# Reading a minibinder interface on the arginine repressor

The target is an arginine repressor from the Terrabacteria group, possibly just one domain of it: MAGRSAGRTPPRDAGRSDREHRIREIIARHPVGTQEELAATLRRQGLAVTQATVSRDIKRLGLVKAPSGDGRPRYVLPERPSPVDVLRRLRLAIDEYVLSIDAGEDLVVIHTLTGCANAVAEAVDAMAWEDVVGTVAGDNTILVVPRRRAARARVLGRLRALIEGGLGDHRR

The starting design is a 63-residue minibinder: SKGLEIAFRLFKKVANLLLESPSPANIQKARDLLAEVRRDHPEVPEADLRLSVELLDAVRAAQ

This is the structural model for those sequences.
Amino acid sequence: MAGRSAGRTPPRDAGRSDREHRIREIIARHPVGTQEELAATLRRQGLAVTQATVSRDIKRLGLVKAPSGDGRPRYVLPERPSPVDVLRRLRLAIDEYVLSIDAGEDLVVIHTLTGCANAVAEAVDAMAWEDVVGTVAGDNTILVVPRRRAARARVLGRLRALIEGGLGDHRR
Amino acid sequence: SKGLEIAFRLFKKVANLLLESPSPANIQKARDLLAEVRRDHPEVPEADLRLSVELLDAVRAAQ
Repeated sequence: MAGRSAGRTPPRDAGRSDREHRIREIIARHPVGTQEELAATLRRQGLAVTQATVSRDIKRLGLVKAPSGDGRPRYVLPERPSPVDVLRRLRLAIDEYVLSIDAGEDLVVIHTLTGCANAVAEAVDAMAWEDVVGTVAGDNTILVVPRRRAARARVLGRLRALIEGGLGDHRR
Repeated sequence: SKGLEIAFRLFKKVANLLLESPSPANIQKARDLLAEVRRDHPEVPEADLRLSVELLDAVRAAQ
């Protein structure tokens, strides 16, 4: 196919939000029991994916295998995600999508890869932190609204505490 | 501030333990860390520890 094997890889996150939406639709409608089956289904829908990409998506979405009526486990979203699953989703979203976490006088501001702000904002909202009134997401920016002035510093520090390898390691 | 830094380090440790596994052993280790901070750093306000407490409580309730 293309004979170019440059050191540059297309951004793996291009179309990531659309791919995640497709995965949710697929598992809601079809019994999918393996990563390979999921990858094949996505390819039939016109998405160029590798099994490694699908594996990462499964972890990021928090998919689990659950028993089904025919005895074969199938991927599902948990009906009520556990607190650990919610935390894992936020940690992974920060690692995958977040470029910076900063604060202005009144707000915490998260910058993300283009098209990824919704996923990060949803992960923050799912934590249901009392210190957070809510979030507003654009395409690449999230405003996190602290409940009060003292909460801003706590929210900023908590989000930063979830950074594992440093934000610059991936994207700068 | 120093107290806030202590609280963030606690939160990071608690989160890491529970992400590794929300087992009863790791829950107890996280509770022990919280107790250690309360004992060794009584100057840290409870409000700064609240997120670690809430995360632990939520994980325990889900068991």

Every structure and outcome described here is a model's prediction, and none is an experimental result.

The site is mostly helical, with the target's nonpolar P83, V84, L87, W129 and L162 set among the arginines R88, R91, R154 and R158. The binder meets it with helices 1 and 3. Each variant is compared with the working design, meaning the best so far, which at first is the starting design.

## F11K

Q: Would F11K be a step backward for this binder?

A: Yes, predicted binding worsens sharply. The binder's F11, in helix 1, rests against target R158 and L162. With lysine there, no reliable bound arrangement emerges. A positive charge is probably a poor replacement for an aromatic ring beside a leucine and an arginine. F11 stays.

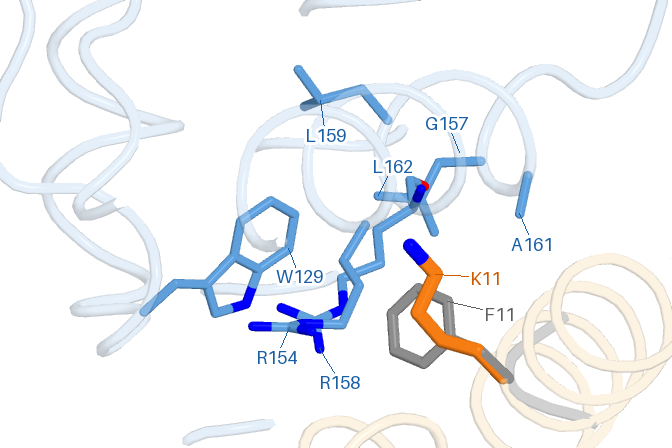
F11K laid onto the earlier design's pose, with the old side chain gray, the new one orange and target residues, including W129, R158 and L162, blue. Each close-up shows one of several predicted models, with close polar atoms joined by dashes; a bond that most other predictions lack is treated as absent in the text.

## N16Q

Q: Does N16Q strengthen or weaken the complex with the target?

A: It greatly weakens the modelled complex. N16, in binder helix 1, hydrogen-bonds to target R91. Glutamine offers the same amide on a longer side chain, yet the variant cannot be placed with confidence. Reach may matter here, though there are no new contacts to confirm it. N16 stays.

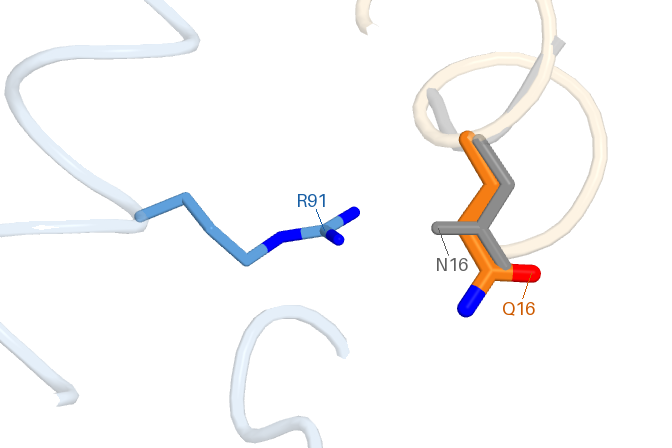
N16Q laid onto the earlier design's pose, beside target R91.

## F8I and F11I

Q: Would the variant with F8I and F11I be preferred over the working design?

A: No, the working design is predicted to bind far better. In binder helix 1, F8 lies against target R154 and G157, and F11 against R158 and L162. With both substitutions, the binding pose becomes uncertain. Isoleucine is nonpolar but may not cover the surface that a flat ring does. This variant cannot divide the blame, and neither substitution is kept.

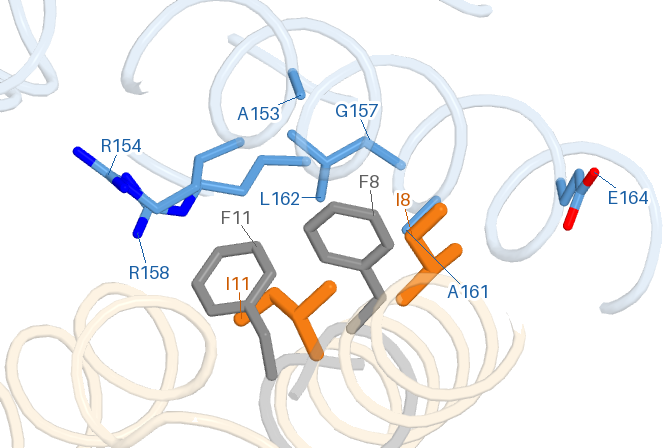
F8I and F11I near target R154, G157, R158 and L162.

## A62Y

Q: Would A62Y set this binder back?

A: No, it is a large step forward in predicted binding. A62, at the end of binder helix 3, touches only target P83, while tyrosine reaches S82 as well. Aromatic rings often sit well against proline, and the broader contact plausibly explains the gain. A62Y joins the working design.

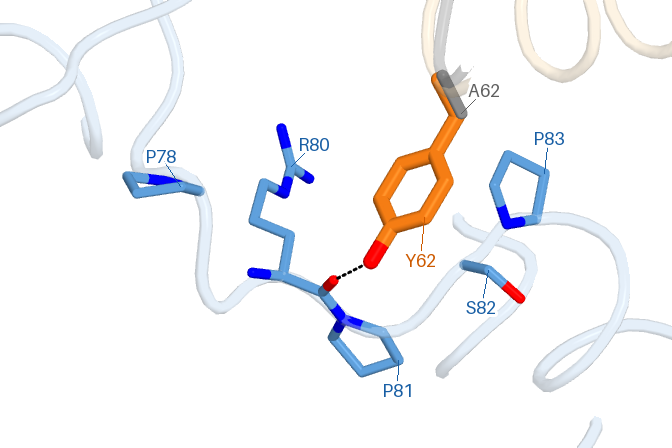
A62Y, with the old binder laid onto the new pose, near target R80, S82 and P83.

## R60D

Q: Does R60D make the complex stronger or weaker?

A: Stronger, according to the prediction. Position 60, in binder helix 3, has no lasting contact with the target as either arginine or aspartate, so contacts do not explain the result. A more negative binder may simply suit this arginine-rich site. R60D is carried forward.

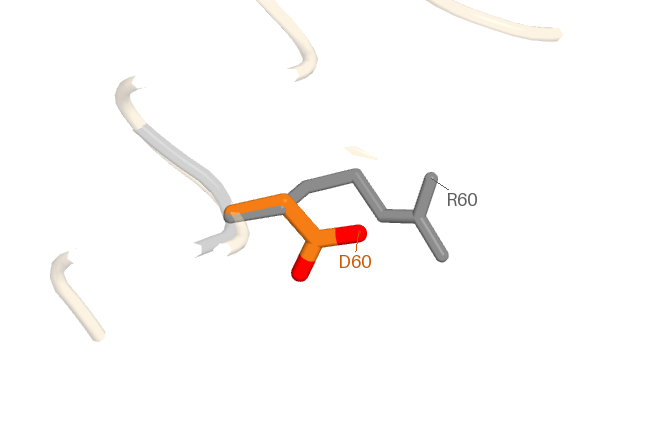
R60D, with the old binder laid onto the new pose and no target residue close enough to draw.

## Y62W

Q: Would the Y62W variant be preferred for engaging the target?

A: No, neither version is expected to bind better. In the working design, the binder's Y62 lies along target R80, S82 and P83, and tryptophan meets the same residues. Either ring seems sufficient to cover this patch. Y62 stays.

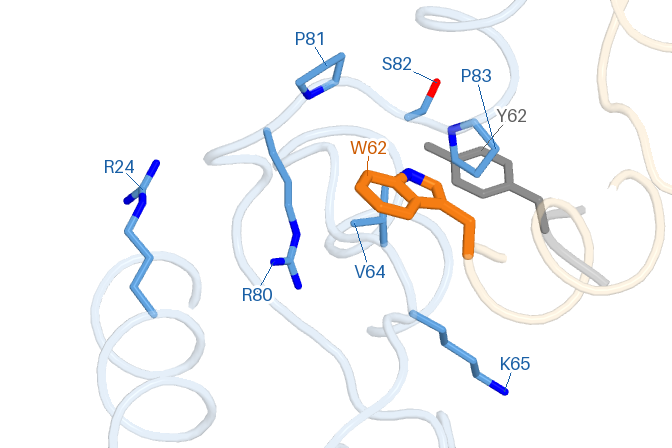
Y62W beside target R80, S82 and P83.

## R50V

Q: Would R50V be a step backward?

A: No, in the prediction it is more like standing still. R50, in binder helix 3, forms a salt bridge with target D131 but also sits near the positive R154. Valine loses both the attraction and the repulsion, and only grazes target R158. The salt bridge from binder D48 to target R154 also disappears. These effects may roughly cancel, and the working design is unchanged.

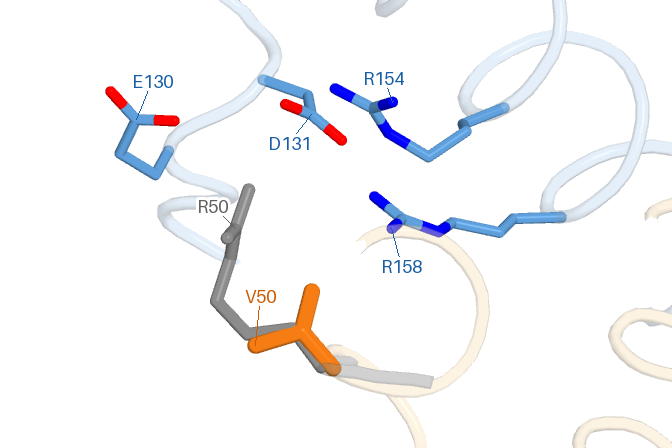
R50V among target E130, D131, R154 and R158.

## F8H and R50M

Q: Do F8H and R50M together strengthen or weaken the complex?

A: They do neither in the model. Histidine at binder position 8 keeps the contact with target G157 and trades packing against R154 for a hydrogen bond to its backbone. Methionine at 50 gives up the D131 salt bridge and the repulsion from R154 without finding a steady partner. Binder L4 also settles against target A153 and R154. Gains and losses may balance, and neither substitution is kept.

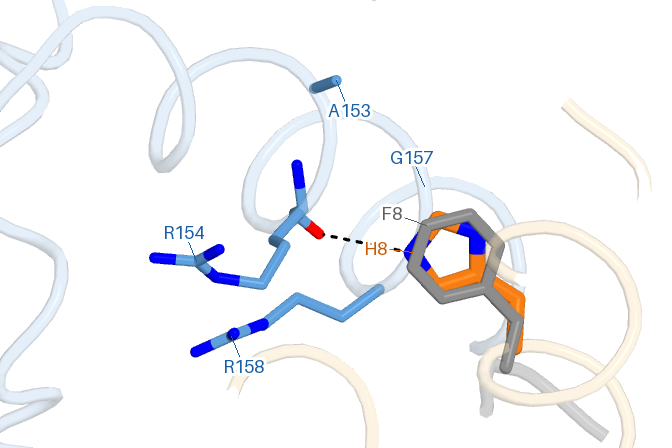
F8H near target A153, R154, G157 and R158.

## L19I

Q: Would the L19I variant be favored over the working design?

A: No, predicted binding is about equal. L19, in binder helix 1, nestles among target L87, R88 and R91, and makes a backbone hydrogen bond to R88. Isoleucine preserves all of this, suggesting that different branching is tolerated at the same size. L19 stays.

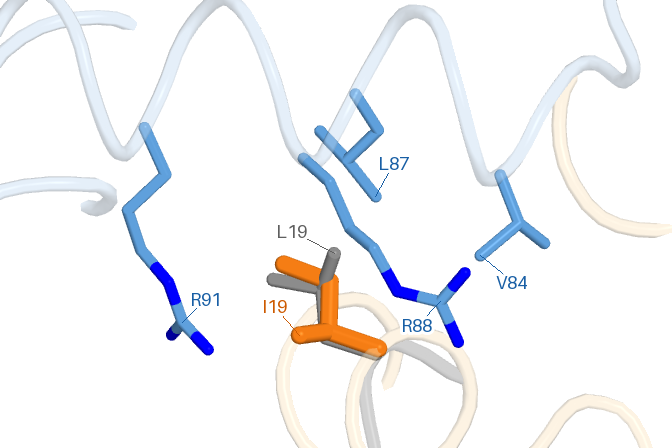
L19I among target V84, L87, R88 and R91.

## K12L

Q: Would K12L be a step backward for this binder?

A: Yes, computed binding becomes much worse. K12, in binder helix 1, lies against target A161 and hydrogen-bonds to the backbone of I163. Leucine touches G165 instead, and binder L19 loses its contact with target R91. Lysine's long stem and polar tip may help seat the helix in a way that leucine cannot. K12 stays.

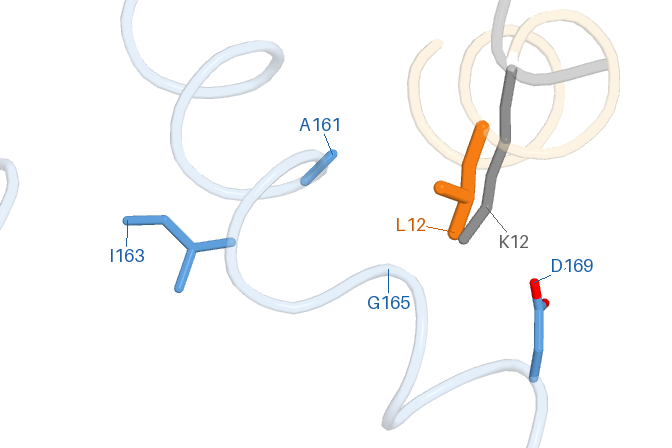
K12L near target A161, I163 and G165.

## R50S and L51G

Q: Do R50S and L51G strengthen or weaken the complex with the target?

A: They greatly strengthen the predicted complex. In binder helix 3, serine at 50 hydrogen-bonds to target R158, replacing arginine's salt bridge with D131 and its repulsion from R154. L51 leans on target W129 and R158, whereas glycine only brushes R158. Nearby, binder A47 gains a backbone hydrogen bond to target R154, and binder E54 bonds to the backbone of target E130.

Smaller side chains may let the helix settle where these polar contacts can form. The credit belongs to the pair, and both substitutions join the working design.

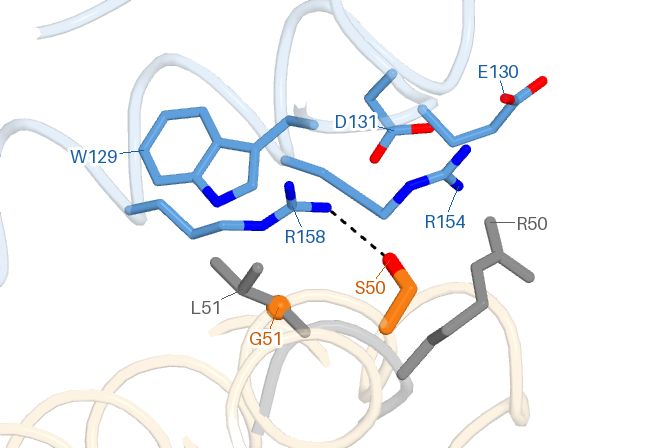
R50S and L51G near target W129, E130, D131, R154 and R158.

## L19W

Q: Would the L19W variant be preferred for engaging the target?

A: No, the working design is expected to bind better. Tryptophan at binder position 19 keeps leucine's contacts with target R88 and R91 but exchanges L87 for L92. Binder A15 gains a backbone hydrogen bond to target R91 and binder L18 meets target V84, while binder L55 also loses touch with L87. The bulky ring may disturb the fit around L87 more than the new contacts can repay. L19 stays.

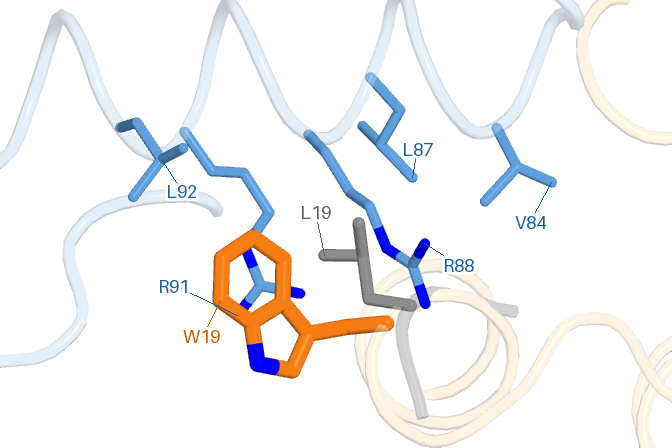
L19W among target L87, R88, R91 and L92.

## L55H

Q: Would L55H set the binder back?

A: Yes, modelled binding worsens. L55, in binder helix 3, sits against target L87. Histidine keeps that contact and adds P83, but its polar ring is probably a poorer match for these nonpolar neighbors. L55 stays.

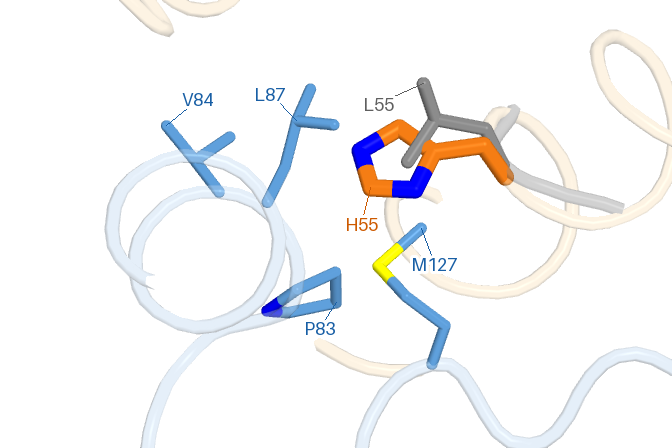
L55H near target P83, V84 and L87.

## D48L and E54K

Q: Do D48L and E54K make the complex stronger or weaker?

A: Weaker, in the prediction. In binder helix 3, leucine at 48 still touches target R154 but cannot form aspartate's salt bridge. Lysine at 54 replaces a hydrogen bond to the backbone of target E130 with a salt bridge to its side chain. Binder A47 also loses its backbone bond to R154. The new charge pair apparently fails to cover the losses, though neither substitution can be blamed alone. Both are left behind.

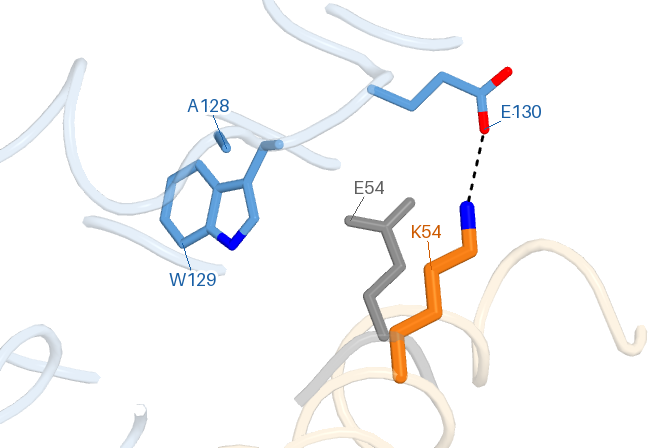
E54K beside target A128, W129 and E130.

## A15V

Q: Would the A15V variant be preferred over the working design?

A: No, neither is predicted to bind better. A15, in binder helix 1, touches target L87, and valine extends to L162 as well. There appears to be room for a slightly larger side chain, but little reward for it. A15 stays.

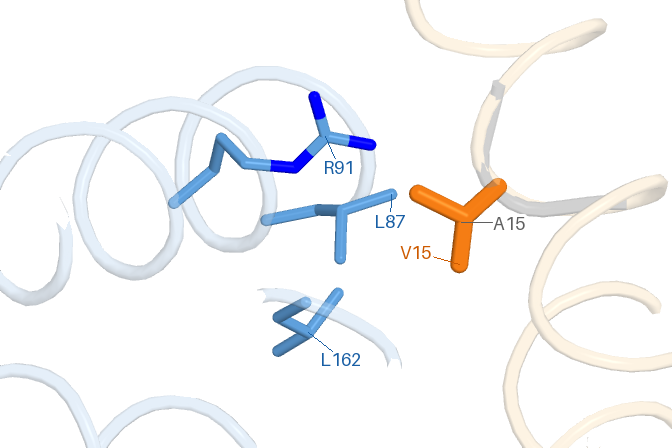
A15V near target L87, R91 and L162.

## F8D

Q: Would F8D be a step backward for this binder?

A: No, computed binding holds about level. The binder's F8 lies against target R154 and G157, and aspartate retains only G157. Meanwhile, binder L4 meets target R154, and binder K12 picks up a hydrogen bond to the backbone of target I163, which may compensate. The ring seems dispensable here, hinting that F11I is the costlier half of the F8I and F11I pair. F8 stays.

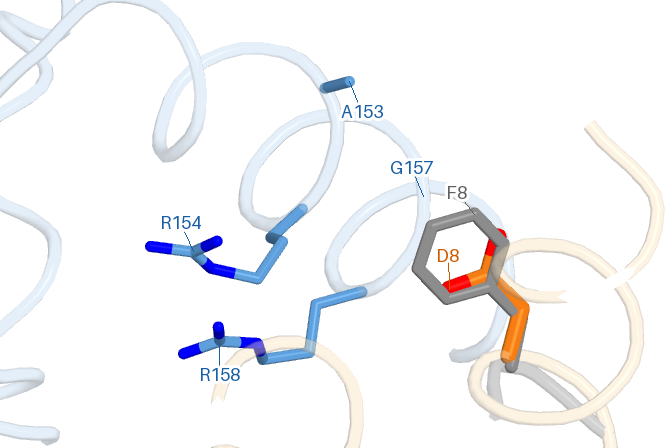
F8D near target A153, R154, G157 and R158.

## The final design

The best design overall carries R50S, L51G, R60D and A62Y: SKGLEIAFRLFKKVANLLLESPSPANIQKARDLLAEVRRDHPEVPEADLSGSVELLDAVDAYQ

It is predicted to bind far better than the starting design, and its interface is modelled with confidence.

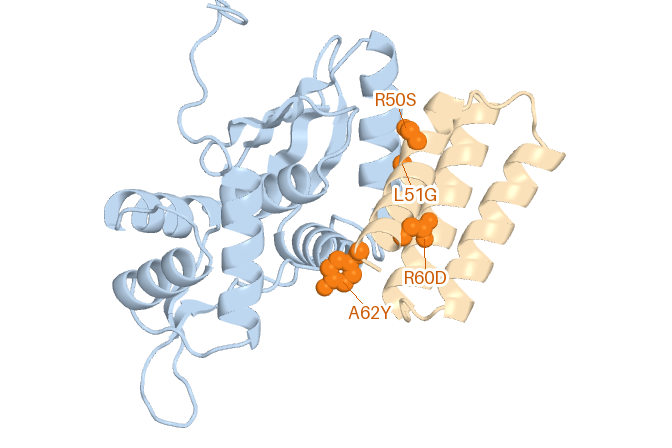
The whole final complex, with the target pale blue, the binder pale orange and the side chains that differ from the start as orange spheres.

## What this target wants from a binder

On binder helix 1, the predictions favor phenylalanine at 11 against target R158 and L162, lysine at 12 beside A161, and asparagine at 16 bonded to R91. Position 19 suits a medium nonpolar side chain, leucine or isoleucine, that stays in touch with target L87. Position 8 is more forgiving, and 15 accepts alanine or valine.

On binder helix 3, they favor the small pair S50 and G51 near target R158, flanked by the acidic D48 and E54, which engage target R154 and the backbone of E130. Leucine at 55 suits target L87, and tyrosine or tryptophan at 62 covers the patch around target P83. Aspartate is preferred to arginine at 60, despite having no steady contact.

The predictions argue against lysine at 11, isoleucines at both 8 and 11, leucine at 12, glutamine at 16, tryptophan at 19, histidine at 55, and D48L combined with E54K. Across these variants, touching more of the target is a less dependable guide to predicted binding than matching each side chain's size and polarity to its surroundings.